# Reviewing a minibinder for a MerR family regulator

A leucine lies at the center of this site, on a helix that also carries an arginine, a glutamate and a lysine, so a binder meets greasy surface and charge side by side. The target is a MerR family transcriptional regulator from Micrococcaceae, possibly just one domain of it.

Target sequence: MSIQIENLTPSDLDQLVSTVDAAAAAGVHPQTVRQWKARGKLDPSGLDKYNRPLYKLVDVLRTEKETRYRR

Starting binder, 93 residues: EEDEERKGDEEDAKEIIKDQFDDFLDAVDDVLDDDSDDDDSSNADLKAELKKAVAELASVAKNISKNGKISVKDVMEFRKLLFKAEKLLDKLK

The predicted pose of the binder on its target:
Amino acid sequence: MSIQIENLTPSDLDQLVSTVDAAAAAGVHPQTVRQWKARGKLDPSGLDKYNRPLYKLVDVLRTEKETRYRR
Amino acid sequence: EEDEERKGDEEDAKEIIKDQFDDFLDAVDDVLDDDSDDDDSSNADLKAELKKAVAELASVAKNISKNGKISVKDVMEFRKLLFKAEKLLDKLK
Repeated sequence: MSIQIENLTPSDLDQLVSTVDAAAAAGVHPQTVRQWKARGKLDPSGLDKYNRPLYKLVDVLRTEKETRYRR
Repeated sequence: EEDEERKGDEEDAKEIIKDQFDDFLDAVDDVLDDDSDDDDSSNADLKAELKKAVAELASVAKNISKNGKISVKDVMEFRKLLFKAEKLLDKLK
């Protein structure tokens, strides 16, 4: 079945999340997400209307998985 | 061979969540399989709270695994519940 015009080609994983939401998704404190950004381990994929960073959820999950492995 | 990147993102997210839930269930099993244990009323309350958190997590994880698409809301709810449940588990160790 072909996909409709709203086809959701961007899955919900393409939806961008705030630092607080990224922290909740990663199971970490928001300060940890800010440190990931500052150290270049997690790059924002956009900005909100207040110029705050927004992230893709999958990037957040991958960064958390890599960080847990390296403990 | 370079056309697998975006589809892999969704599969990776599902796998990460499933692995975390399975690891969490194993840890819960160790704590709750104690036959009775300590009898401290604090521990009984904590175990009851943990069982409730496990049930909520199981419901969310099942929806994520069963659905063809992952929503940001579902992942955030799962991770918030997992974090809360891990704190409960730490108190019981």

All structures and effects on binding here are computed, not measured.

At the start, the binder's first helix lies against target Val58, Leu61, Arg62 and Lys65, while its third reaches target Val17, Ala25, Leu57 and Glu64.

## 1. V72L

The V72L candidate shows improved predicted binding. On the binder's third helix, Val72 touches target Gln15, Val17 and Leu57; the longer leucine keeps Val17 and reaches Asp21, which binder Met76 gives up. The pose shifts, and binder Lys69 pairs with target Asp12, so the gain may reflect reseating as well as local fit. Leu72 is carried forward.

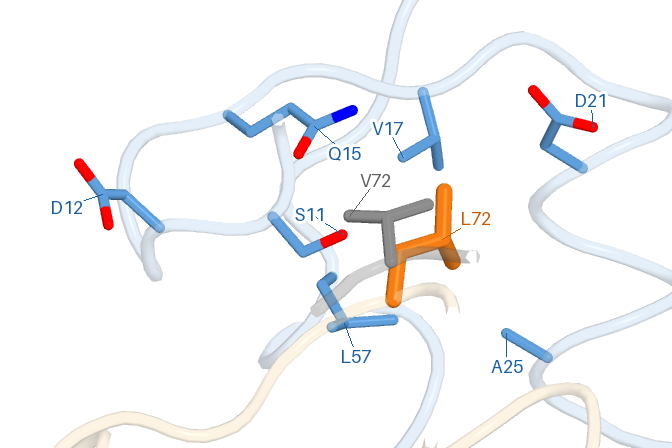
V72L near target Val17, Asp21 and Leu57, with the old side chain gray, the new one orange and target residues blue. Each close-up shows one of several predicted models, with close polar atoms joined by dashes; the description keeps to bonds found in a majority of the models.

## 2. D9N, I16F, S71R

The predicted consequence of D9N, I16F and S71R is a large loss, with no reliable docking. Asparagine removes the charge that pairs binder Asp9 with target Lys56 and Arg62. Phenylalanine adds bulk where binder Ile16 meets target Leu61, and arginine replaces a loop serine at the interface's edge. Any of these could be responsible.

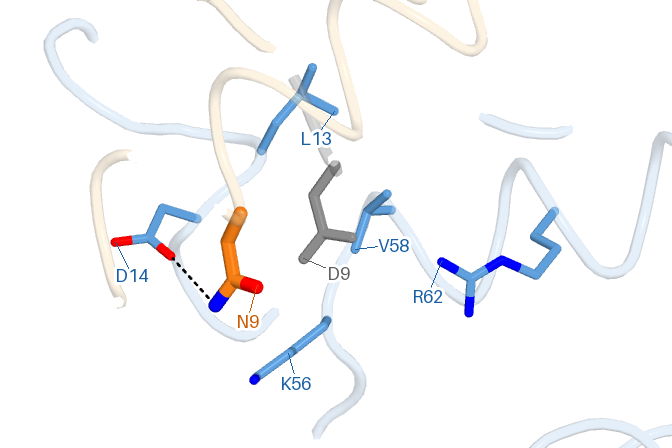
D9N beside target Lys56, Val58 and Arg62.

## 3. I16E, S71Q

I16E with S71Q yields a binder expected to grip less firmly than the best design so far. Binder Glu16 still touches target Leu61 and pairs with Lys65, while binder Gln71 makes no lasting contact. The pose shifts and binder Asp9 loses its bridge to target Arg62. A new ion pair may be poor compensation for putting charge against a leucine.

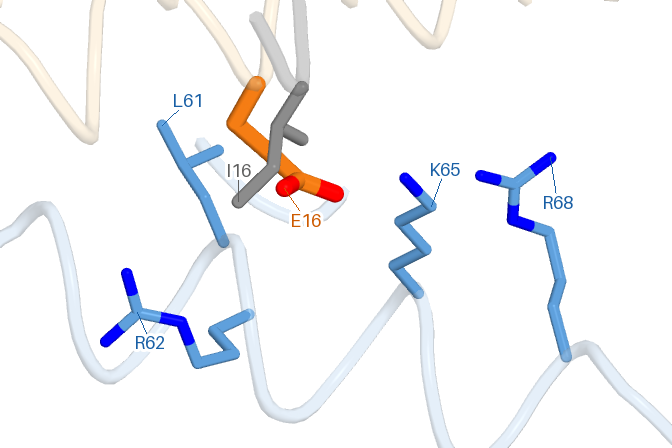
I16E among target Leu61, Arg62 and Lys65.

## 4. D9I, E10D, I16L

D9I, E10D and I16L together are strongly unfavorable in the prediction, which finds no convincing complex. Binder Ile9 cannot form the aspartate's salt bridges, Asp10 shortens a side chain that touches target Leu13, and Leu16 changes the shape offered to target Leu61. Their effects cannot be separated.

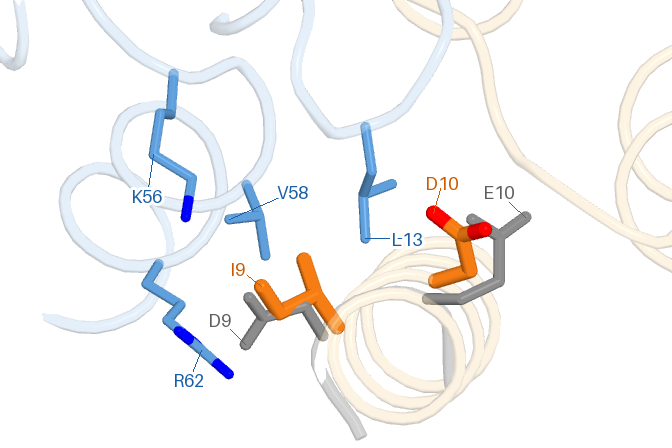
D9I and E10D laid onto the earlier pose, near target Leu13, Lys56 and Arg62.

## 5. D3E

The D3E candidate shows essentially unchanged predicted binding. Neither acid holds a contact with the target from this binder loop, and Asp3 stays.

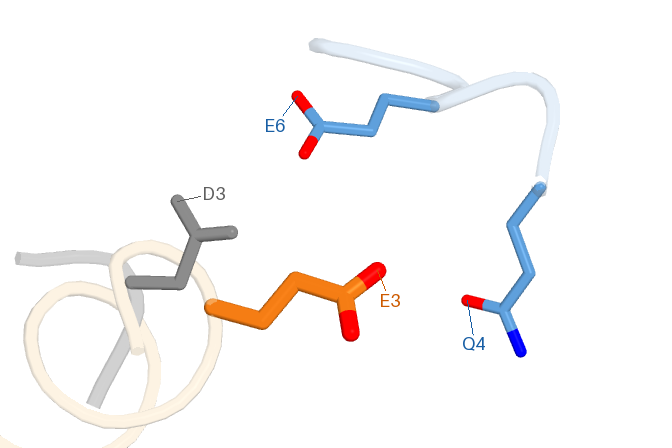
D3E near target Gln4 and Glu6, with the old binder laid onto the new pose.

## 6. E10R, L72Y, R79F

E10R, L72Y and R79F bring a large predicted loss, leaving the binder's placement uncertain. Arginine reverses a charge beside target Leu13, and tyrosine may crowd target Val17 and Asp21. Phenylalanine cannot reproduce binder Arg79's salt bridge to target Glu64 or its side-chain hydrogen bonding.

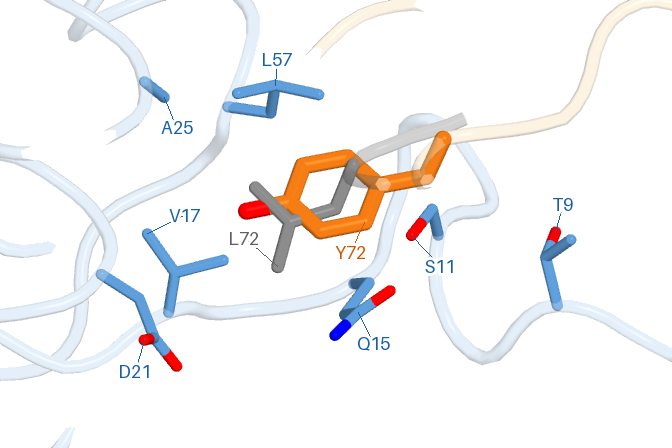
L72Y laid onto the earlier pose, near target Val17, Asp21 and Leu57.

## 7. I16F, R79W

I16F with R79W yields a binder modelled to grip far less firmly, without a dependable pose. Aromatic rings replace both the binder isoleucine on target Leu61 and the arginine lying across target Ala25, Ala26 and Gly27. Crowding and the missing charge opposite target Glu64 are both plausible causes.

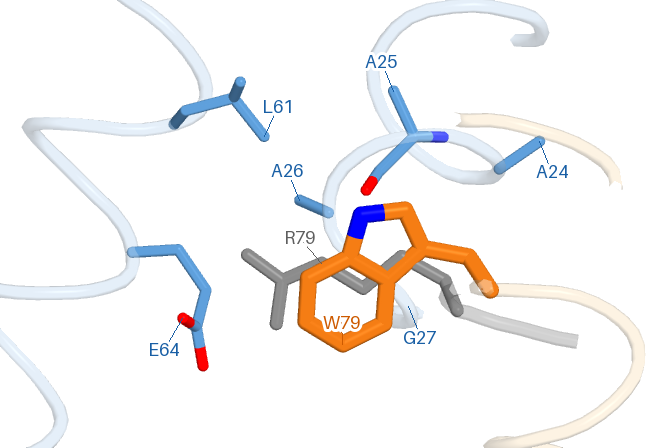
R79W beside target Ala25, Ala26, Gly27 and Glu64.

## 8. E86D, K93Q

E86D with K93Q is predicted to be favorable. Both lie toward the binder's C-terminus and neither contacts the target steadily, before or after; binder Lys69 even loses its bridge to target Asp12. The contacts do not explain this gain. Both mutations are kept.

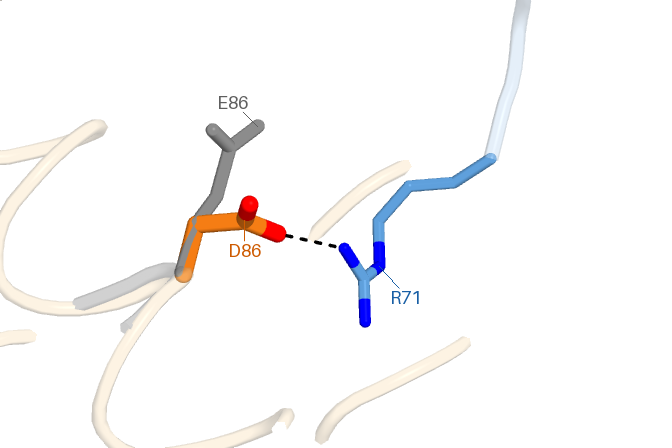
E86D and target Arg71, with the old binder laid onto the new pose.

## 9. I17A

The I17A candidate shows sharply reduced predicted binding and no trustworthy pose. Binder Ile17, on the first helix, only grazes target Leu61, yet trimming it alone is enough. Its bulk may support the binder's own helix packing and so position its neighbors.

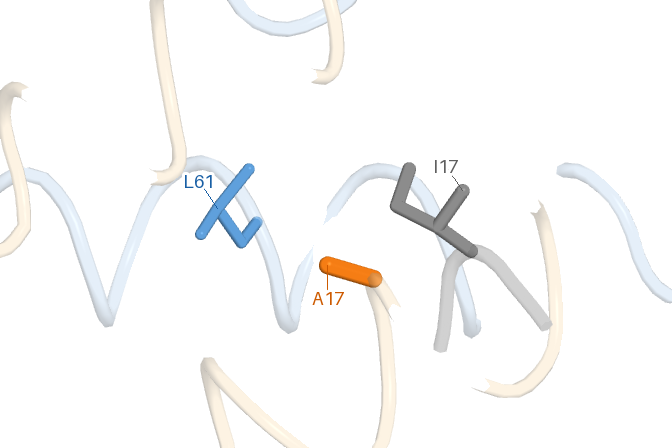
I17A opposite target Leu61.

## 10. R79S

For R79S, the computed consequence is a loss. Binder Ser79 still hydrogen-bonds to the backbone of target Ala25, but gives up the packing along Ala25 to Gly27 and the bridge to Glu64. A new pair between binder Asp19 and target Lys65 does not make up the difference. Arginine's length and charge appear to matter beyond the hydrogen bond.

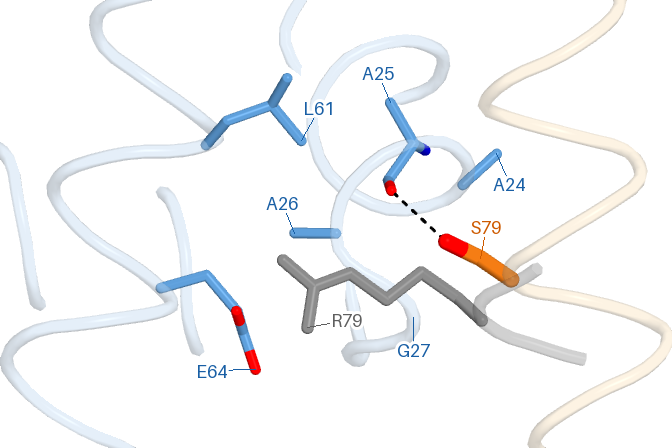
R79S beside target Ala25, Gly27 and Glu64.

## 11. D12E

D12E yields a binder predicted to grip more firmly. On the first helix, glutamate keeps the salt bridge to target Arg62 and now rests against Val58. Binder Gln20 gains a hydrogen bond to target Arg68, while binder Asp9 lets go of Arg62. The extra methylene probably lets one residue serve both charged and nonpolar neighbors. Glu12 is carried forward.

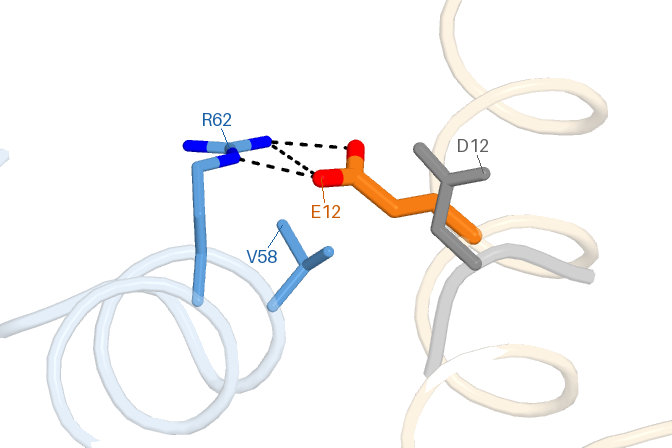
D12E with target Val58 and Arg62.

## 12. I16Q, L82D

I16Q with L82D is highly unfavorable in the model, and no well-defined complex emerges. Glutamine puts a polar group against target Leu61. Binder Leu82 has no regular target contact, but an aspartate there could destabilize the third helix, so either mutation may be at fault.

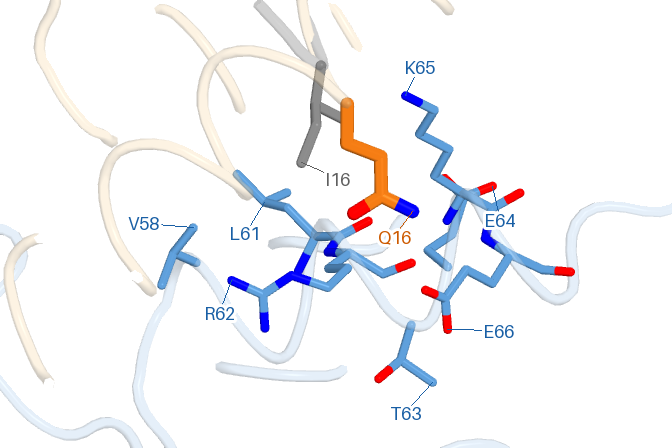
I16Q laid onto the earlier pose, near target Leu61, Arg62 and Lys65.

## 13. D23E

The D23E candidate shows reduced predicted binding. Binder Asp23 has no persistent target contact, whereas glutamate pairs with target Arg68 and hydrogen-bonds to Tyr69. Binder Gln20 loses its hydrogen bond to Arg68, suggesting that the two compete for it. Added contacts need not mean a better interface.

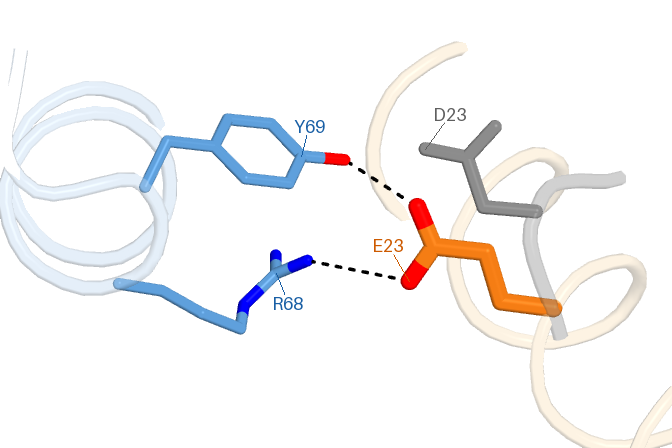
D23E near target Arg68 and Tyr69.

## 14. E12R, F24L

The expected consequence of E12R and F24L is a severe loss, with docking left unresolved. Binder Arg12 replaces an ion pair with a positive charge facing target Arg62, which should repel. Binder Phe24 only brushes target Arg71, but shrinking it could also disturb the fold.

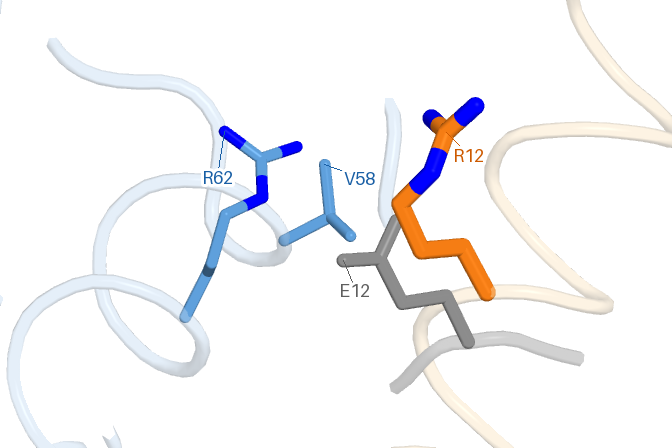
E12R facing target Val58 and Arg62.

## 15. A13F, R79V

A13F with R79V yields a binder computed to grip less firmly. Binder Ala13 sits against target Val58; phenylalanine instead reaches target Thr9, Pro10, Leu13 and Leu61, and the pose shifts. Binder Val79 only skims target Ala25 and Leu61, losing the hydrogen bond and salt bridge. The ring's broader contact does not rescue the pair.

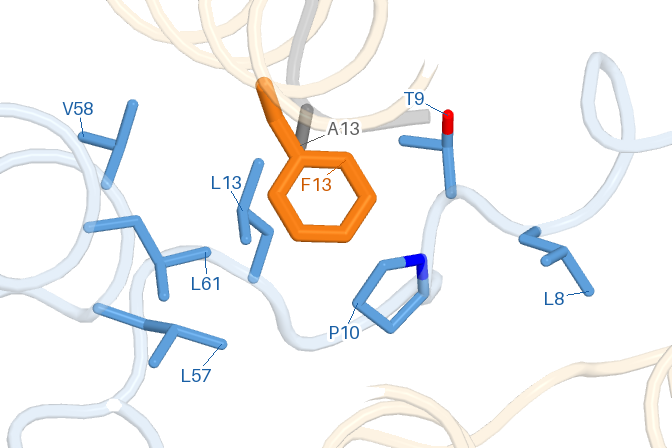
A13F near target Pro10, Leu13, Val58 and Leu61, with the old binder laid onto the new pose.

## 16. D3E, E56Q, R79A

D3E, E56Q and R79A are jointly unfavorable in the prediction. Binder positions 3 and 56 remain off the interface. Binder Ala79 touches only target Ala25, and binder Gln20 switches from target Arg68 to Glu64. Losing the arginine is the likeliest cause, given the earlier serine result.

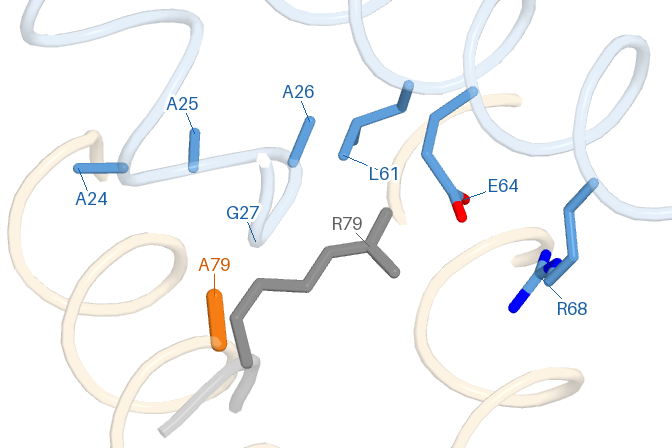
R79A beside target Ala25, Glu64 and Arg68.

## 17. R6A, Q20H, S41P

The candidate with R6A, Q20H and S41P shows improved predicted binding. Binder Ala6 gives up a salt bridge to target Asp14. Binder His20, like glutamine, lies against target Arg68 and hydrogen-bonds to it, while position 41, on the second helix, stays clear of the target. These contacts do not reveal which mutation helps. All three are kept.

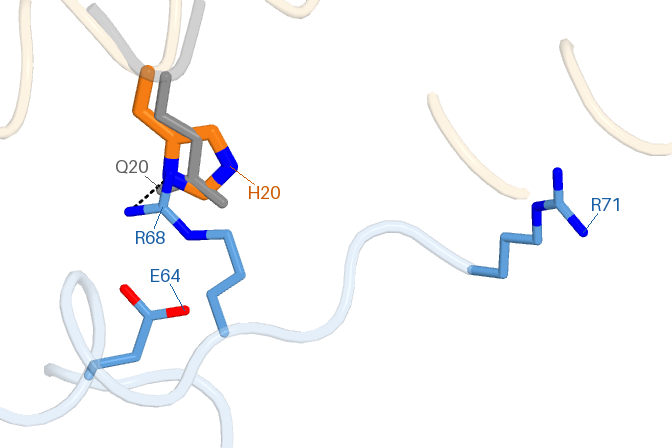
Q20H near target Glu64, Arg68 and Arg71.

## What this target wants

The best design overall carries R6A, D12E, Q20H, S41P, V72L, E86D and K93Q. It is predicted to bind far better than the starting binder, with a confidently modelled interface.

Final sequence: EEDEEAKGDEEEAKEIIKDHFDDFLDAVDDVLDDDSDDDDPSNADLKAELKKAVAELASVAKNISKNGKISLKDVMEFRKLLFKADKLLDKLQ

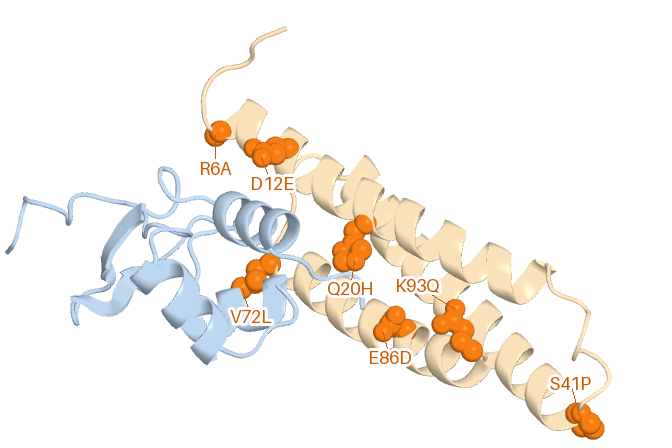
The final complex, with the target pale blue, the binder pale orange and side chains that differ from the start as orange spheres.

On the binder's first helix, the predictions favor a nonpolar center with polar flanks. Ala13, Ile16 and Ile17 cover target Val58 and Leu61. Ile17 does not tolerate alanine, and every candidate replacing Ile16 fares worse, though none changes it alone. Binder Asp9 faces target Lys56, and glutamate outperforms aspartate at position 12, opposite target Arg62. Binder His20 supplies a hydrogen-bond partner for target Arg68.

On the third helix, they favor leucine over valine at position 72, against target Val17 and Asp21, with binder Val75 and Met76 covering target Ala25 and Ala24. Position 79 does best as arginine, which spans target Ala25 to Gly27 and pairs with Glu64 despite the nearby positive charge of Arg68.

The predictions argue against shortening binder Arg79 or lengthening Asp23 toward target Arg68. With less certainty, because these mutations come in combinations, they also discourage aromatic rings at binder positions 13, 16, 72 and 79, polar residues at 16, and removing the negative charge at 9 or 12.